Engineer: The target is a homing endonuclease from Caudoviricetes.

Target sequence: MNIFVTSNDPFESARYLDDKRVNKMILESVQMLSTALILKGVDAPVKMSHVNHPCSIWVRSTRENYLWLCDHLEGLLNEKYNRYQKDHSYRQHLTYLREQSKNIPSLYLTPFVNCAANKEHNLNFHNVKSVPLAYKRYLLERWKRDNQKPTRYKQLIELDKISF

Starting minibinder sequence: DDDDDEEALERAERYLERLAEALRRDLEPGSRRARRVEYRLYGLFDAALEAAEQGGDSEDPYEQFARRARQVVEDAARQ

This is the structural model for those sequences.
Amino acid sequence: MNIFVTSNDPFESARYLDDKRVNKMILESVQMLSTALILKGVDAPVKMSHVNHPCSIWVRSTRENYLWLCDHLEGLLNEKYNRYQKDHSYRQHLTYLREQSKNIPSLYLTPFVNCAANKEHNLNFHNVKSVPLAYKRYLLERWKRDNQKPTRYKQLIELDKISF
Amino acid sequence: DDDDDEEALERAERYLERLAEALRRDLEPGSRRARRVEYRLYGLFDAALEAAEQGGDSEDPYEQFARRARQVVEDAARQ
């Protein structure tokens, strides 16, 4: 489980993702947002899951973190529609989830969690200080090793060439 | 000089937090406008982190961050 924060802009982070991760992350984003609400005693669209995962903890740490994931969820839903010409049914939950952000204490957007590691694939980018850069490097390696189609986002590929 | 680099990073982190708090006085917390400014501030900080990792002969990336981030908050306050 991850929030693949490849950009500080949550919509850009959604555009970066491969097709499989767009679909997976729509579900997992609603799960993390629902977990945040359920822990506050608020009705939520789905059951709690991954309660103790660092990304899930980050989402519920401040209203601004929670709203970042709401924006990211919107971006993921838009990518699903743009790539498949089909809306995901979880779009119906976006307005409610965003409105319930009032139940999470406000502070400011806190540093993103770096979970760019996978023991099974022998990958670890925890030493990269920029979390977006860590996730970009992680995804590039996973796309190669999994023999899967990389991101459709052409501009991001060009940025990786400039960064190195 | 590793101690100087870590001190600069910590100062930049504290400055980012102060700027984020200052935005709460001028913009409605959680509003789209406030979120847009927050995303931009964090993006500037990550750019500084990336520049510091790469190294170079140019200006201290955390000083550049502080200057640009202050401008972003000042611009937001005037609107």

Analyst: All structures and binding effects here are computed predictions that only experiments could confirm.

Engineer: What does D46A do in the binder's second helix?

Analyst: It is predicted to be damaging, so the starting design remains the parent sequence. Binder Asp46 hydrogen-bonds to target Asn8 and rests against Pro132, while the alanine variant has no reliable placement on the target. Alanine's methyl group cannot form hydrogen bonds, which may make it a poor neighbor for the Asn8 amide.

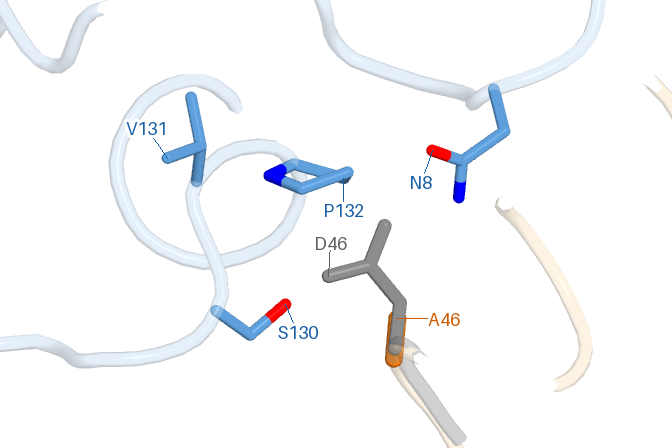
D46A is overlaid on the parent pose near target Asn8 and Pro132, with the old side chain gray, the new one orange and target residues blue. The close-ups each come from a single predicted structure, whose polar contacts are dashed; some don't hold up in repeat predictions, and the text doesn't count them.

Engineer: What about E6L in the first helix, with Y42D and D46R in the second?

Analyst: The combination is predicted to destabilize the complex and is dropped. In the parent, binder Glu6 forms a salt bridge with target Lys129, binder Tyr42 lies against target Asn8, Leu109 and Thr110, and binder Asp46 bonds to Asn8. The variant's binding mode is uncertain. Removing a charge pair, replacing a ring with a carboxylate or introducing a long arginine could each contribute.

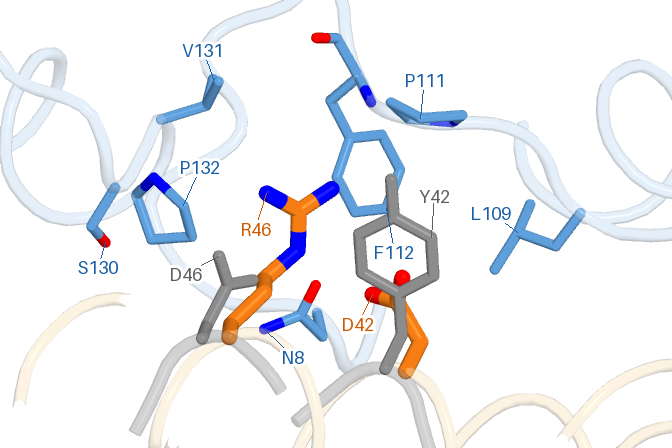
Y42D and D46R are overlaid on the parent pose near target Asn8, Leu109 and Pro132.

Engineer: How does A20M fare in the first helix?

Analyst: The modelled interface improves greatly, and this becomes the parent sequence. Both side chains contact target Tyr108, but the longer, flexible methionine probably covers the ring better. Hydrogen bonds also appear from binder Glu17, Arg24 and Glu38 to target Tyr108, Ser106 and the Leu109 backbone, respectively. The gain comes despite target Asn8 losing its packing with binder Tyr42 and its hydrogen bond with binder Asp46, so that bond appears dispensable here.

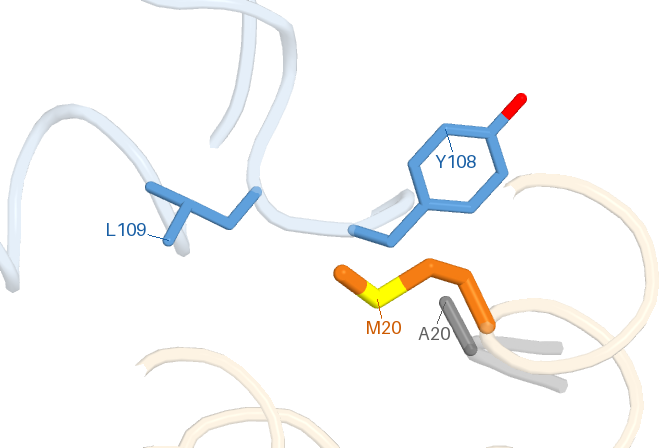
A20M is shown beside target Tyr108 and Leu109.

Engineer: And Y42K in the second helix?

Analyst: It is predicted to be strongly deleterious and is discarded. Binder Tyr42 now hydrogen-bonds to the backbone of target Leu109 and nestles against Leu109, Thr110, Pro111 and Phe112. With lysine, no dependable complex emerges. A flexible, charged chain is probably a poor substitute for a ring on this largely nonpolar loop.

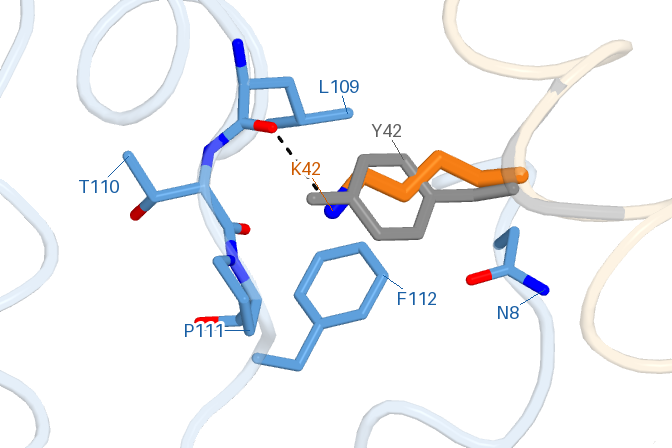
Y42K is shown with target Asn8 and the stretch from Leu109 to Phe112.

Engineer: What happens with Y39M, R40Y and G43H together in that helix?

Analyst: The modelled interface deteriorates sharply, and none of them is kept. Binder Tyr39 sits against target Pro10, Trp68 and Leu109, hydrogen-bonds to Asp71 and has a backbone hydrogen bond with Asn8. Binder Arg40 and Gly43 only graze Asn8. The variant cannot be placed with confidence. Methionine lacks tyrosine's ring and hydroxyl, and the new rings nearby may crowd the interface, but this round cannot separate those effects.

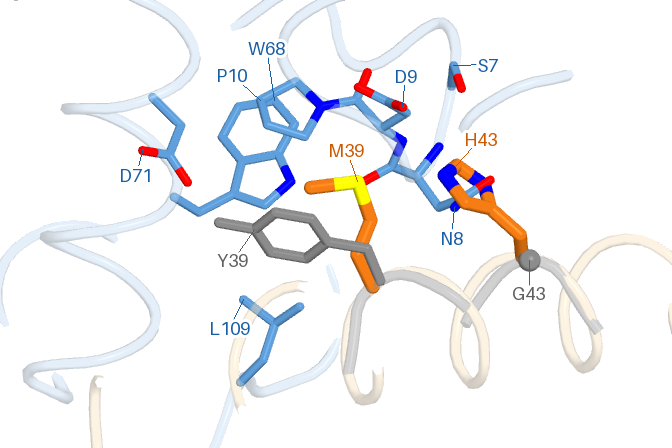
Y39M and G43H are overlaid on the parent pose near target Asn8, Pro10, Trp68 and Asp71.

Engineer: What does the charge reversal E21R do in the first helix?

Analyst: It is predicted to be beneficial and joins A20M in the parent sequence. Glutamate and arginine both lean on target Tyr108, so the contacts alone do not explain the gain. One possibility is that arginine's flat, positive guanidinium group suits an aromatic neighbor better than a carboxylate does.

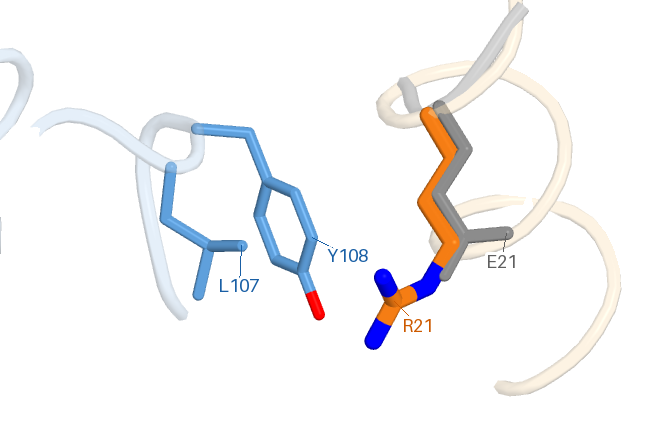
E21R is shown beside target Leu107 and Tyr108.

Engineer: What about E38Y, Y42H and D46S together in the second helix?

Analyst: They are predicted to stabilize the complex, and all are carried forward. Binder Glu38 lies close to the similarly charged target Glu64. Tyrosine removes that pairing and contacts target Glu64, Tyr108 and Leu109, although it gives up the hydrogen bond to the Leu109 backbone. Binder His42 keeps its own position's bond to that backbone and touches target Asn8 and Leu109, letting go of Thr110 through Phe112. Binder Ser46 stays against target Pro132 and restores a hydrogen bond to Asn8.

Elsewhere, binder Arg35 gains packing against target Asp71, while binder Arg24 loses a salt bridge to target Glu64 and its bond to Ser106. Relief of charge repulsion plausibly helps, but no single change can take the credit.

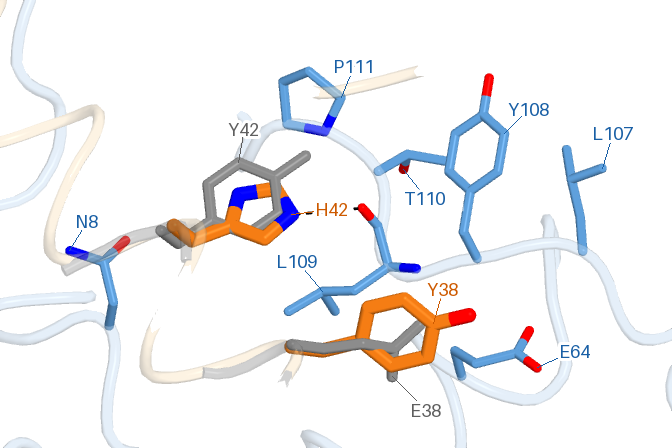
Y42H and E38Y are shown with target Asn8, Glu64, Tyr108 and Leu109.

Engineer: How does G43S fare in the same helix?

Analyst: It is predicted to be neutral, so the parent sequence keeps glycine. Binder Gly43 just brushes target Asn8, and serine brushes both Asn8 and Asp9. Binder His42 also gains a backbone hydrogen bond with Asn8. There seems to be room for a small side chain, with little to gain from it.

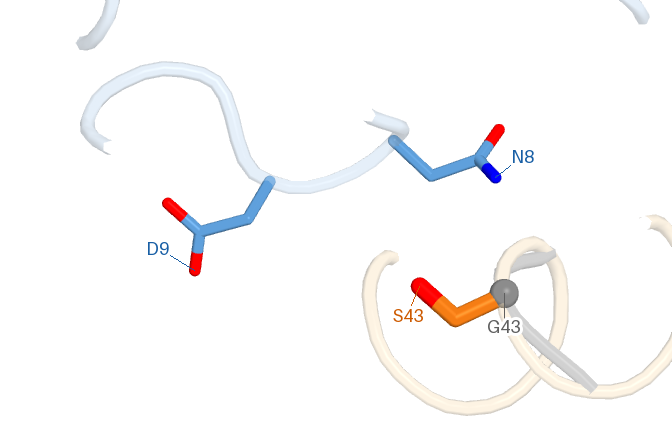
G43S is shown near target Asn8 and Asp9.

Engineer: And S58P, in a binder loop?

Analyst: The modelled interface is essentially unchanged, and the change is not adopted. Neither residue makes lasting contact with the target, and the loop apparently accommodates proline's restricted backbone.

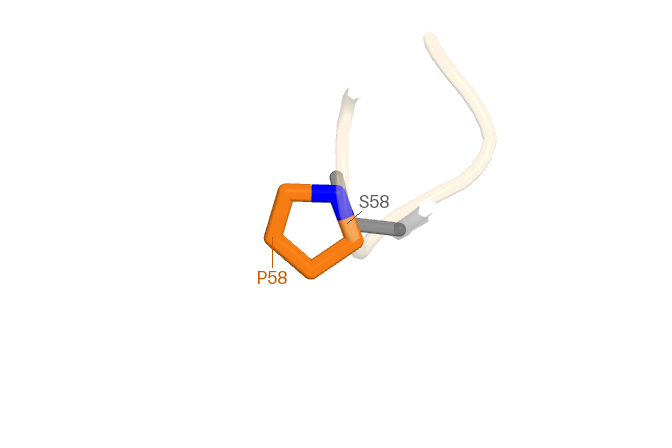
S58P is shown with no target residue close enough to draw.

Engineer: What does D57E do next door?

Analyst: This is predicted to be tolerated, without enough benefit to replace the parent sequence. The change preserves the negative charge and adds a methylene group at a loop position where neither side chain engages the target consistently.

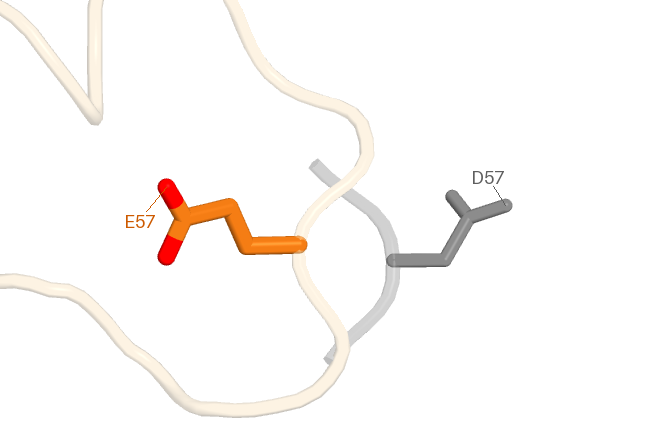
D57E is shown with the parent binder overlaid on the new pose and no target residue in drawing range.

Engineer: What about P29I, in the loop between the first and second helices?

Analyst: It is predicted to be highly damaging, so proline stays. Binder Pro29 only skims target Arg63, Glu64 and Ser106, and isoleucine has no persistent contact. Binder Leu9 also loses its packing against target Lys129, while binder His42 gains a backbone hydrogen bond with target Asn8. These small shifts hardly explain so large an effect. Proline may shape the turn that positions the two helices.

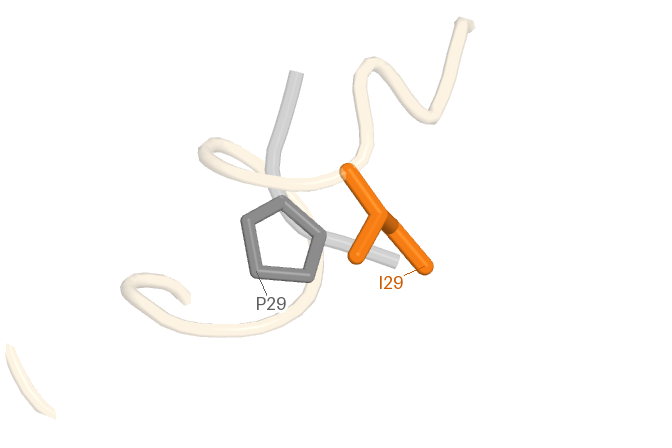
P29I is shown with the parent binder overlaid on the new pose and no target residue near enough to draw.

Engineer: How does R18Q fare in the first helix?

Analyst: The prediction is neutral, and the parent sequence stands. Neither arginine nor glutamine holds a contact with the target, so this charge seems unimportant to the interface. The backbone hydrogen bond between binder His42 and target Asn8 appears again, without evident benefit.

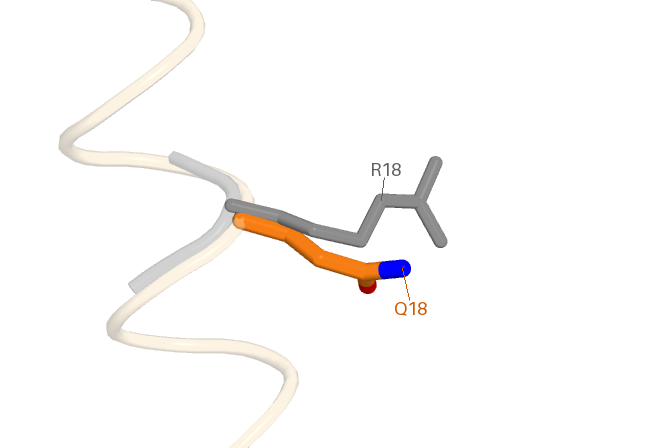
R18Q is shown with no target residue in drawing range.

Engineer: What happens with R24A in the first helix, plus G43S and L49Y in the second?

Analyst: Together they are predicted to destabilize the complex severely, and they are set aside. In the parent, binder Arg24 lies against target Leu107 and hydrogen-bonds to its backbone, while binder Leu49 rests on target Lys129 and Ser130. The variant has no trustworthy binding mode. Since G43S alone is tolerated beside target Asn8, suspicion falls on losing arginine's reach, adding tyrosine's bulk, or the combination.

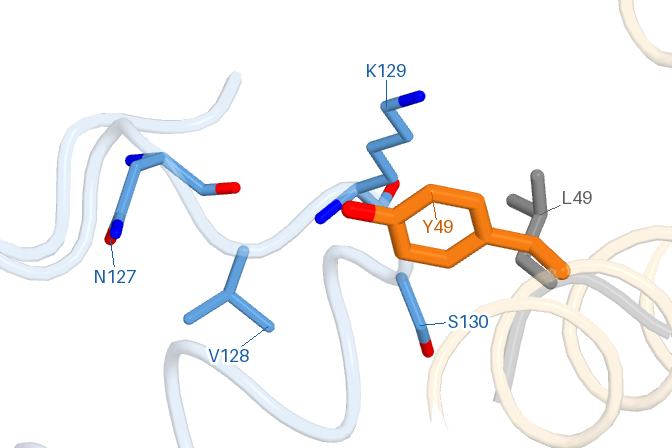
L49Y is overlaid on the parent pose near target Asn127, Val128, Lys129 and Ser130.

Engineer: And Q54R in the second helix?

Analyst: It leaves the modelled interface about as good as before and is not retained. Neither side chain settles against the target, so the added positive charge apparently finds no stable partner.

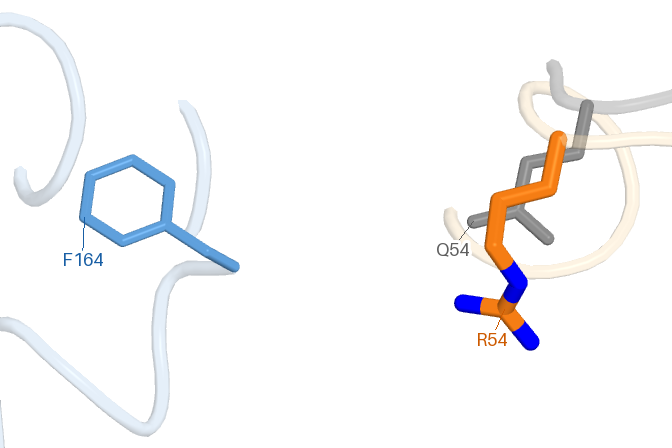
Q54R is shown with target Phe164.

Engineer: What does R24Y do in the first helix?

Analyst: It is predicted to be tolerated, with no clear gain, so arginine stays. Binder Arg24 packs against and hydrogen-bonds to target Leu107, whereas tyrosine makes both kinds of contact with target Glu64. The new interactions may roughly offset those lost.

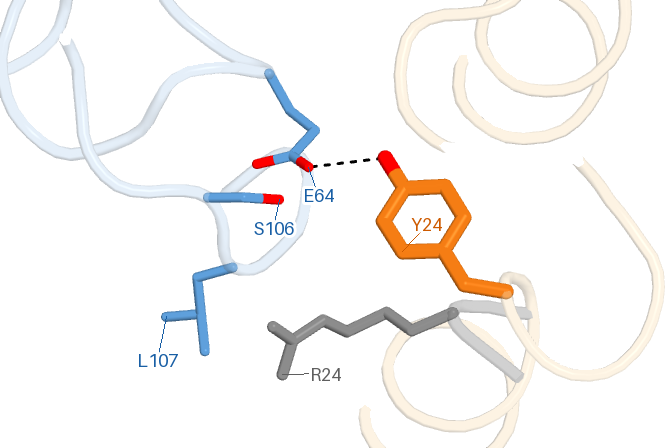
R24Y is shown with target Glu64, Ser106 and Leu107.

Engineer: Which design comes out best overall?

Analyst: The one carrying A20M, E21R, E38Y, Y42H and D46S. That set is predicted to be highly advantageous relative to the start, and its interface is modelled with confidence.

Final sequence: DDDDDEEALERAERYLERLMRALRRDLEPGSRRARRVYYRLHGLFSAALEAAEQGGDSEDPYEQFARRARQVVEDAARQ

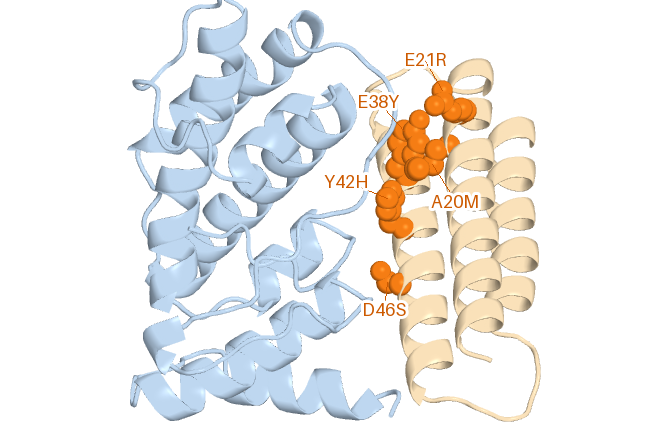
The whole final complex shows the target in pale blue and the binder in pale orange, with side chains that differ from the start as orange spheres.

Engineer: What does this target want from a binder?

Analyst: The predictions favor surrounding the target loop from Leu107 to Leu109. On the binder's first helix, Glu17, Met20 and Arg21 gather around target Tyr108. The clearest single-change evidence supports a longer hydrophobic side chain at position 20 and arginine over glutamate at 21. Position 24 accepts arginine or tyrosine, both large and able to hydrogen-bond.

On the second helix, the favored design places an uncharged aromatic at 38 beside target Glu64, a hydrogen-bonding ring at 42 against target Leu109, and a small polar residue at 46 near target Asn8, although these are supported as a group. Binder Tyr39 combines nonpolar packing with a bond to target Asp71, which also pairs with binder Arg35. Farther along, binder Leu9, Leu49 and Glu50 cover the patch of target Lys129, Ser130 and Leu133, and binder Glu53 pairs with target Arg137. None of these supporting residues is tested alone.

The predictions favor keeping binder Pro29 despite its faint contacts, and avoiding lysine at 42 or alanine at 46. Combined changes also suggest caution with aspartate at 42, bulk at 43, 46 or 49, alanine at 24 and loss of Tyr39. The changes tried at binder positions 18, 54, 57 and 58, which lack lasting target contacts, offer no predicted advantage.